# Side-chain requirements of a nanobody interface with a DUF4440 protein

The target is a DUF4440 domain-containing protein from Sphingomonadales, possibly a single domain of it: MDAALAGFTEAMDRCWLEQRFGDLAAYLAEDVVMVAPGGSQRISGLDAAIESYRAFMRRSEIRAFRAFDHIVTERGPAAVIEYGWHMAWADGDGEHEANGREILALARRDAGWRVIWRMQLTA

The starting binder is a nanobody (VHH) of 116 residues: EVQLVESGGGLVQAGGSLGLSCSASGLILSDSNNGWYRQAPGKQREFVARIPNIFPQSYADTVKGRFTISRDNAKNTVYLQMNSLKPEDTAVYYCSSRTDSDTKYWGQGTLVTVSS

Predicted starting complex, target first:
Amino acid sequence: MDAALAGFTEAMDRCWLEQRFGDLAAYLAEDVVMVAPGGSQRISGLDAAIESYRAFMRRSEIRAFRAFDHIVTERGPAAVIEYGWHMAWADGDGEHEANGREILALARRDAGWRVIWRMQLTA
Amino acid sequence: EVQLVESGGGLVQAGGSLGLSCSASGLILSDSNNGWYRQAPGKQREFVARIPNIFPQSYADTVKGRFTISRDNAKNTVYLQMNSLKPEDTAVYYCSSRTDSDTKYWGQGTLVTVSS
Repeated sequence: MDAALAGFTEAMDRCWLEQRFGDLAAYLAEDVVMVAPGGSQRISGLDAAIESYRAFMRRSEIRAFRAFDHIVTERGPAAVIEYGWHMAWADGDGEHEANGREILALARRDAGWRVIWRMQLTA
Repeated sequence: EVQLVESGGGLVQAGGSLGLSCSASGLILSDSNNGWYRQAPGKQREFVARIPNIFPQSYADTVKGRFTISRDNAKNTVYLQMNSLKPEDTAVYYCSSRTDSDTKYWGQGTLVTVSS
């Protein structure tokens, strides 16, 4: 029941929402795996993950982002955070919105908790 | 040379389903922003769906809830599953890929005809 897990996802989301992409290194493991909605795609590694956030934000203007109903499960050096989200954004093809859930698997590392695996599910 | 090749188009009755595939060569789809667009006779090409790397897919309002975009990185293929098809969905469907250098590639298209 580590206090550092409270607000973890909110702090991580502020990094990319405020376009502080390098700061994501404090939240993502160097060997992180990120799985796209439906399991159709995955990327591996911190640099690839950061570039994916950067590429999306380069082409997109965020209209709204909400995260809610966070559930934290801590088991020794491992934790899982699950939460709901809504995002609205614009790009060259118009206005978009999506809802879903995100599941983060975290490991305790020397410098703190790090996401080692992430799955996103859309409605 | 970059090639995107669509397949899976055909004739289907209203209310039916159809799955489209887009295979890529000369380009790794997981490094790109992939999408589907469509063009009905006499109309401009319009956005249908997009799948970014780690961000949510997006859909045109006219297809939301009925169409699903997905990608299989091992097969270097992006898919469009189309359910609850309507005559208004009749069009040539094109897959697209946009790289980080902002180069956009298009396939030659596959025809989908939805009969009433």

The target's site combines helical residues (W16 and the stretch from E51 to R59), strand residues (including M34, I43, W85, M87, W89, H96 and R118) and loop residues such as Q41 and D93. The nanobody meets it with CDR2, CDR3 and part of its framework. Numbering is sequential along each chain and follows no antibody scheme.

All structures and binding effects described here are computational predictions, with no measurement behind them. Each step mutates the template, meaning the best design so far, and is compared with it.

## CDR2 and its neighbouring loops

The first step combines R50K and P52K in CDR2 with D102H in CDR3, and predicted affinity decreases sharply. In the template, binder R50 forms salt bridges with target D91 and D93, binder P52 rests against target F56, and binder D102 pairs with target R59. The variant cannot be placed reliably on the target, so its contacts are unknown and no single mutation can be blamed.

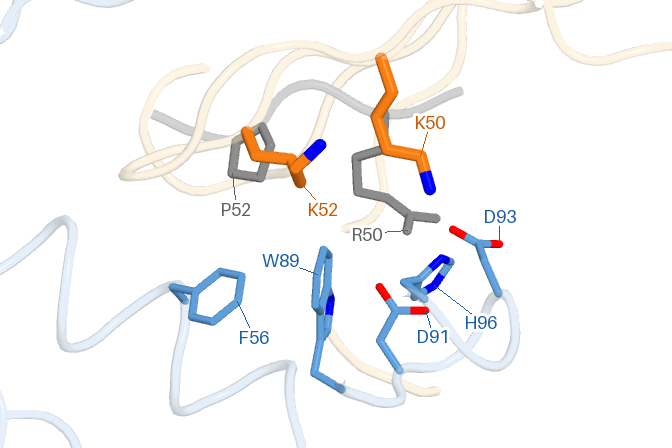
R50K and P52K near target F56, D91 and D93, with old side chains in gray, new ones in orange and target residues in blue. Only one of the repeated predictions is pictured each time, with dashes for its possible hydrogen bonds; some don't hold up in repeat predictions, and the text doesn't count them.

For predicted binding, the combination of R50H, Y59N and T99Q is strongly detrimental. Again, no dependable model of the complex emerges. Histidine, shorter and mostly uncharged, would be a poor substitute for binder R50 beside the target's aspartates. However, the step also alters binder T99, which has a backbone hydrogen bond to target R59, and the otherwise unengaged binder Y59, so the cause is unresolved.

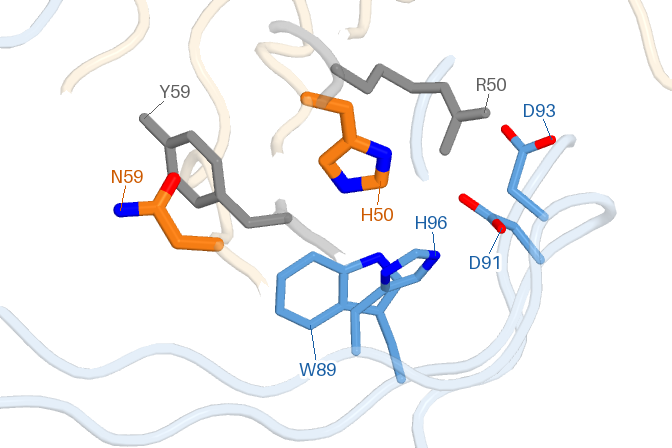
R50H and Y59N, shown with target W89, D91, D93 and H96.

The Y59L variant does essentially nothing to predicted binding. Neither tyrosine nor leucine at this CDR2 position keeps a steady contact with the target, which probably explains the tolerance. Binder D100 newly touches target A55, to no evident benefit, and the starting design remains the template.

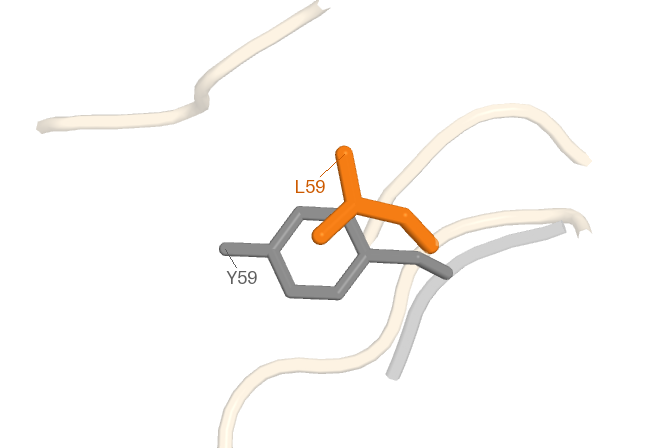
Y59L, with no target residue near enough to be drawn.

With D100N in CDR3, modelled binding is enhanced. The binder's aspartate forms a salt bridge with target R58 but also lies close to the like charge of target E51. Asparagine gives up the bridge, packs against target E51 and A55, and makes a backbone hydrogen bond with target R58. Removing the repulsion while keeping a similar shape appears to be worth more than the ion pair. D100N enters the template.

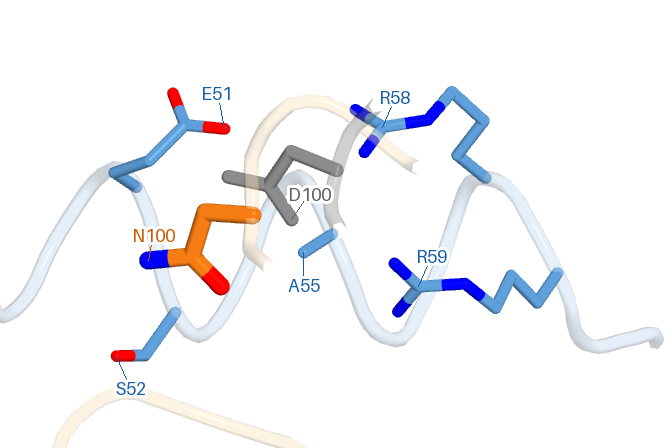
D100N beside target E51, A55, R58 and R59.

Following N33S in CDR1, predicted affinity increases. Both asparagine and serine only graze target R59. Elsewhere, binder P56 gains contact with target Q120, while binder N100 loses its packing against target E51. The smaller residue may let the neighbouring loops settle differently, but the contacts offer no clear explanation. N33S is carried forward.

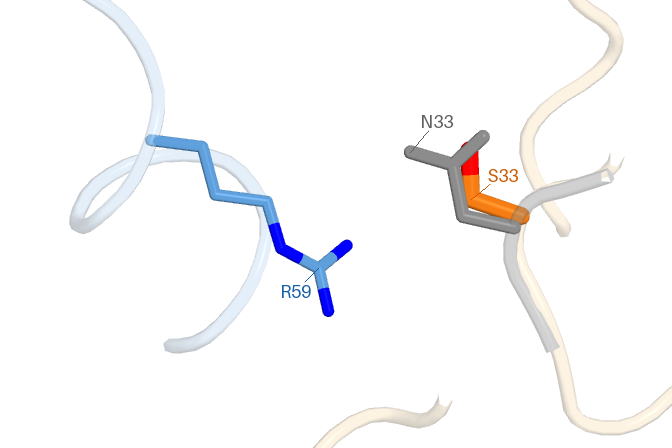
N33S and target R59.

## The tip of CDR2

For binding to the target, I54M is predicted to be detrimental. The binder's isoleucine lies against target M34, I43, S52 and Y53, with a backbone hydrogen bond to target R118. Methionine keeps that bond and extends toward target V35, A36, Q41 and R42, but leaves Y53. Binder N53 also loses a hydrogen bond to target S52, and binder P56 and N100 lose packing against target Q120 and A55, respectively. In this background, the longer side chain may disturb more than it adds, and it is not retained.

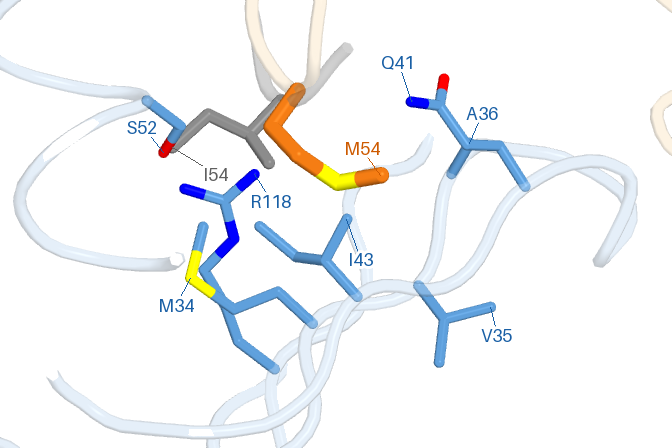
I54M among target M34, V35, A36, Q41, I43, S52 and R118.

The F55L variant greatly reduces predicted binding. Binder F55 sits among the target's aromatic W16, Y53 and F56 and beside its M87, whereas the leucine variant yields no trustworthy bound arrangement. Leucine is hydrophobic but smaller and lacks a flat ring, which suggests that greasiness alone does not satisfy this pocket.

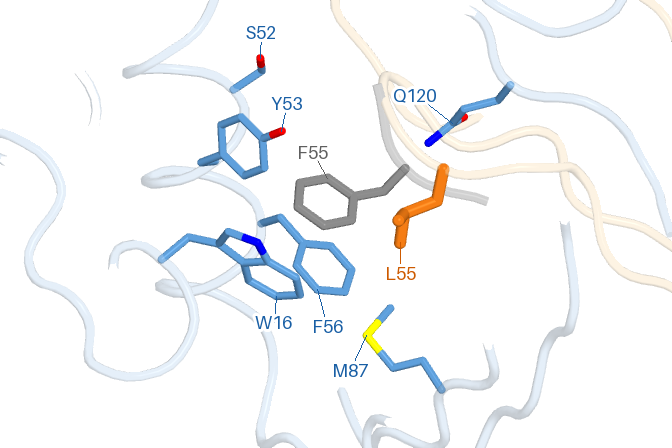
F55L with target W16, Y53, F56 and M87.

With Q57S, modelled binding is preserved. The binder's glutamine only brushes target P37, W89 and T122, and serine keeps just the faint contact with W89. Binder P56 also loses contact with target Q120. Position 57 seems to contribute little, and the template keeps its glutamine.

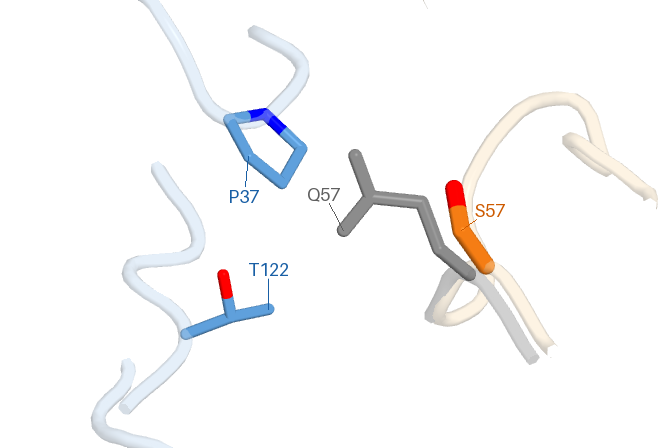
Q57S near target P37 and T122.

## CDR3 charges and the CDR2 contact surface

Following R98E in CDR3, predicted affinity is maintained. Binder R98 packs against target R59 despite their shared positive charge, and glutamate keeps the packing while forming a salt bridge. Meanwhile, binder R50 loses its bridge to target D91. The changes may offset each other, or the new pair may be worth little in competition with water. The template is unchanged.

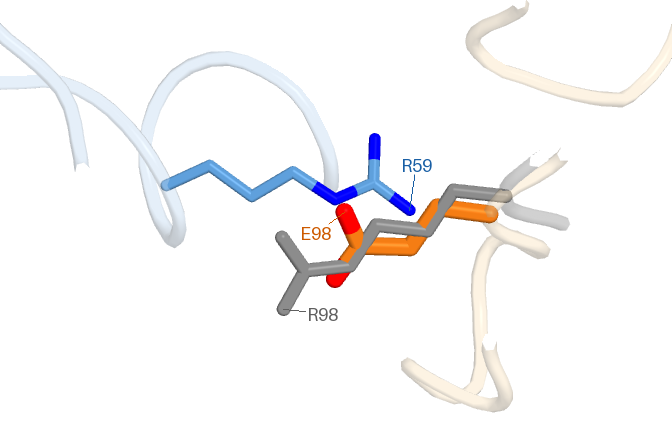
R98E beside target R59.

Introduced together, I54M, Q57S and K104E are beneficial for predicted binding. Binder M54 again spreads across target M34, V35, A36, Q41, I43 and S52, and its backbone now bonds to target Q120 as well as R118. Binder S57 scarcely reaches target W89, and CDR3 position 104 has no steady contact as either lysine or glutamate. Binder P52 and N100 regain packing against target F56 and E51, respectively. Lost are the bridge from binder R50 to target D91, the bond from binder N53 to target S52, and the packing of binder F55 against target M87.

On this same template, I54M alone is unfavorable and Q57S alone is neutral. K104E might act through overall charge or loop conformation, but it is never tested alone, so the gain belongs to the combination. All three mutations enter the template.

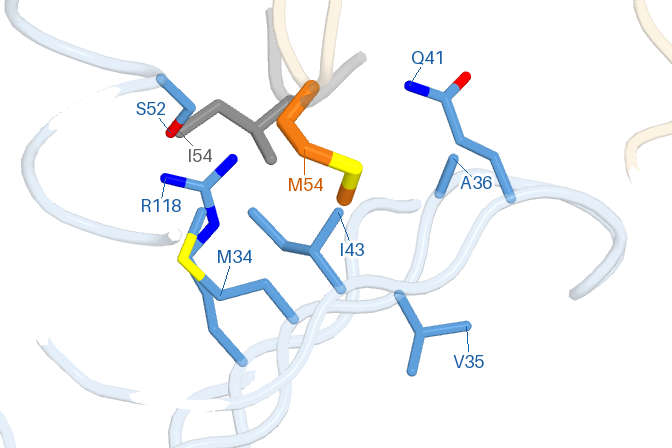
I54M from the combined variant, with target M34, V35, A36, Q41, I43, S52 and R118.

The S58N variant markedly reduces predicted binding. Binder S58 in CDR2 fits against target W89 and H96. Asparagine keeps these contacts and adds a hydrogen bond to H96, while binder S30 gains a backbone bond to target Q41. Such gains do not explain the loss, although a larger side chain could be straining a close fit.

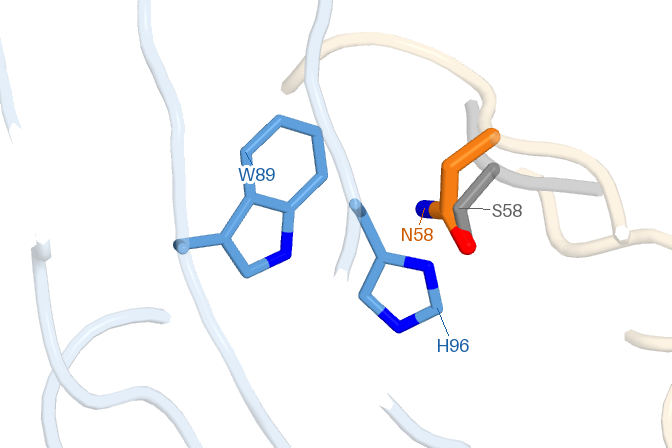
S58N against target W89 and H96.

With N53K, modelled binding is greatly diminished. Binder N53 in CDR2 hydrogen-bonds to target Q41, whereas lysine makes only glancing contact with target A36, Q41, E51 and S52, and forms no salt bridge with E51. The backbone bond between binder R71 and target S40 also disappears. A short, neutral amide probably suits this target loop better than a long, charged chain.

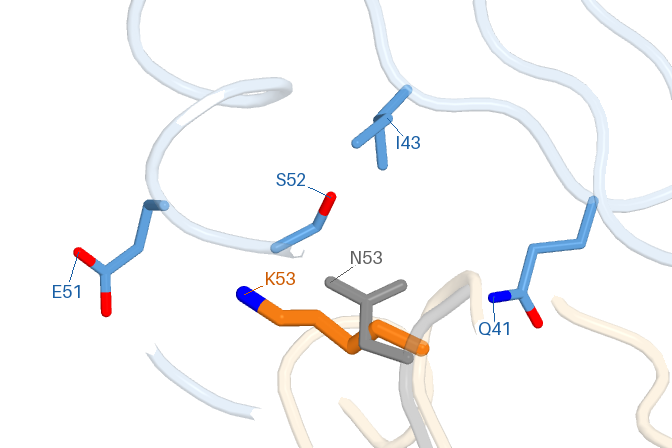
N53K near target Q41, I43, E51 and S52.

When R98E is made in the current template, predicted affinity is again maintained. The binder's glutamate replaces the like-charge contact with a salt bridge to target R59, this time without packing against it, and binder M54 gains contact with target R42. A neutral result in both backgrounds suggests that the sign of the charge at position 98 matters little. R98 stays.

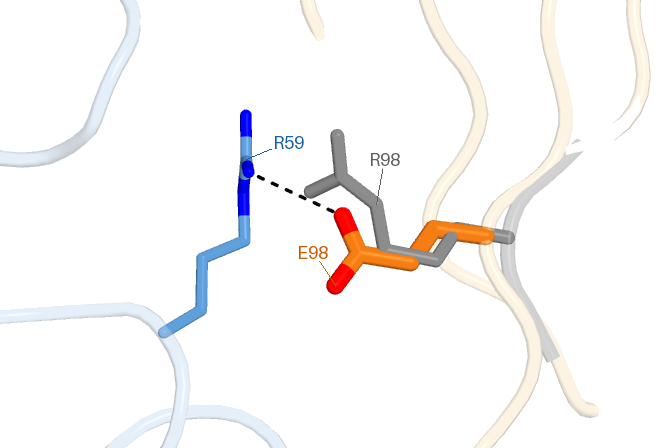
R98E in the updated template, with target R59.

For predicted binding, S58K is strongly detrimental. Like serine, the binder's lysine contacts target W89 and H96, and it also forms salt bridges with target D91 and D93. Binder S30 again bonds to target Q41, but binder P52 loses target F56 and binder R71 loses its backbone bond to target S40. Since asparagine and lysine both add polar interactions and both fare badly, limited room at position 58 is the simplest inference.

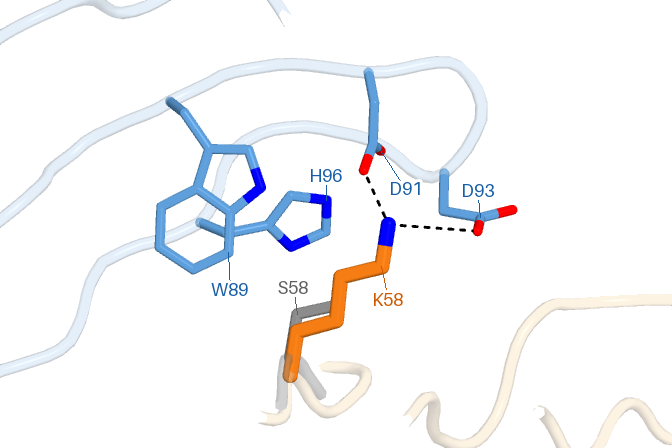
S58K with target W89, H96, D91 and D93.

## The helix bearing target F56 and R59

The S33W variant reduces predicted binding. Binder S33 has no steady target contact, while tryptophan packs against target F56 and R59. Binder R50 engages target D91 and D93 more fully and binder F55 reaches target S52, but binder N100 loses target E51. The added contacts do not account for the decline. Serine's advantage over both asparagine and tryptophan suggests that this position favors a small residue.

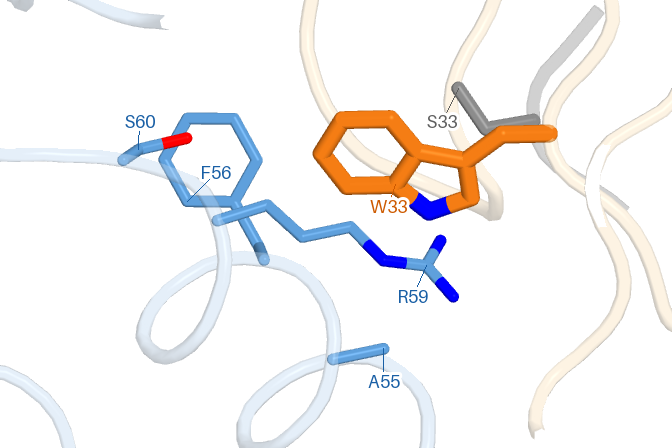
S33W beside target A55, F56, R59 and S60.

With F55I, modelled binding is severely diminished. The binder's isoleucine keeps contact with target F56 but exchanges target W16 and Y53 for M87 and W89. Its neighbours suffer too, as binder P52 loses target F56 and binder P56 loses target M87 and A98. Together with the leucine result, this suggests that the phenylalanine ring both fills the aromatic pocket and positions the surrounding loop.

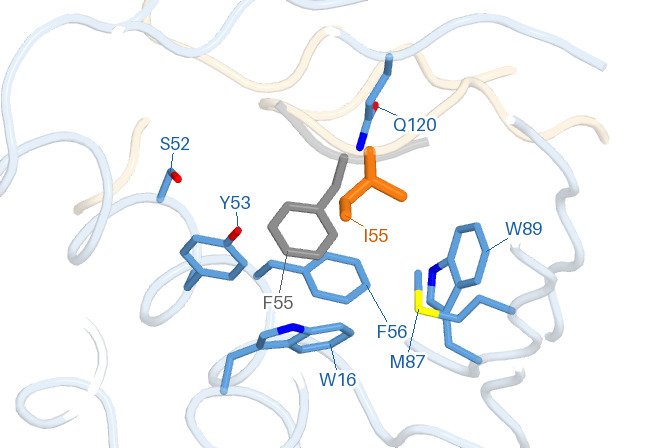
F55I among target W16, Y53, F56, M87 and W89.

Following S33Q, F55W and D102N together, predicted affinity decreases steeply. Binder Q33 packs against target R59. Binder W55 keeps the aromatic contacts of phenylalanine, reaches target M87 and hydrogen-bonds to target S52. Binder N102, however, gives up the aspartate's salt bridges with target R58 and R59, and framework residues R71 and N73 lose contacts with target S40 and Q41, despite gains by binder R50 and N53. Lost charge pairing and added bulk are both plausible causes, and this step cannot separate them.

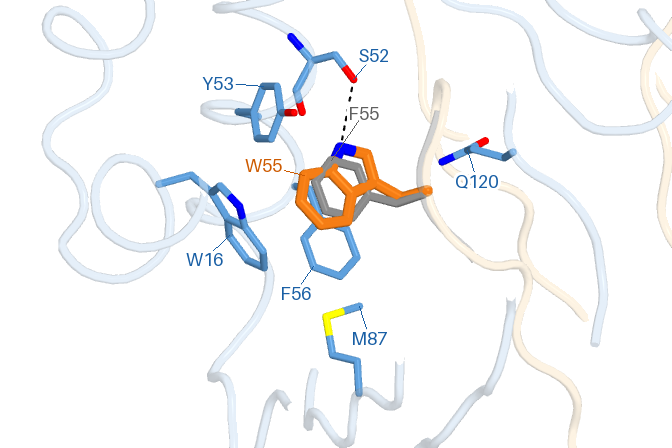
F55W from the combined variant, with target W16, S52, Y53, F56 and M87.

For binding to the target, P52I is predicted to be highly detrimental. Binder P52 rests against target F56, and isoleucine extends this contact to target A55 and R59. Polar contacts appear at binder R50, K64 and N100, but backbone bonds from binder M54 to target Q120 and from binder R71 to target S40 are lost, as is the packing of N100 against target E51. Proline restricts the backbone, so it may hold CDR2 in a shape that isoleucine does not maintain.

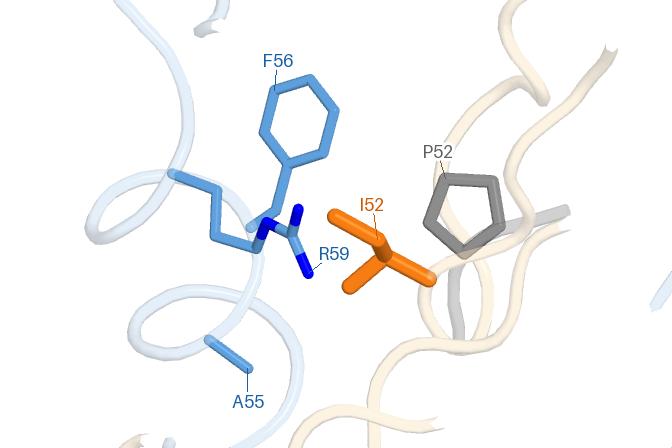
P52I against target A55, F56 and R59.

## The resulting design and the demands of the site

The best design overall carries N33S, I54M, Q57S, D100N and K104E. It is predicted to bind far better than the starting nanobody, and its interface is modelled with confidence.

Its sequence is: EVQLVESGGGLVQAGGSLGLSCSASGLILSDSSNGWYRQAPGKQREFVARIPNMFPSSYADTVKGRFTISRDNAKNTVYLQMNSLKPEDTAVYYCSSRTNSDTEYWGQGTLVTVSS

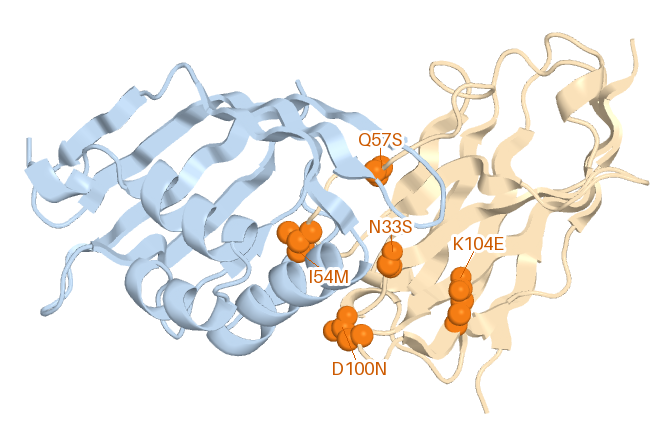
The final complex, with the target in pale blue, the binder in pale orange and side chains that differ from the start as orange spheres.

The predictions favor an interface centred on CDR2. Binder position 55 prefers phenylalanine against target W16, Y53 and F56. It is flanked by proline at 52, against target F56, and by the untested proline at 56, against target W85, M87, W89 and A98. Position 54 offers a hydrophobic side chain to target M34 and I43 and backbone bonds to R118 and Q120, with methionine favored only alongside Q57S and K104E. Position 53 prefers asparagine facing target Q41, and positions 33 and 58 prefer a small serine.

Around this core, the predictions favor a neutral amide at binder position 100, near target E51. The best design also keeps binder D102 against target R58 and R59, binder Y37, F47 and R50 around target D93, and binder R71 and N73 at target S40 and Q41, although none is tested alone. Binder positions 57, 59 and 98 tolerate the substitutions tried.

The changes to avoid are aliphatic replacements for binder F55, isoleucine at 52, lysine at 53, larger residues at 33 or 58, and a negative charge at 100. In these models, extra hydrogen bonds and salt bridges do not reliably help, and preserving the fit of CDR2 appears to matter more.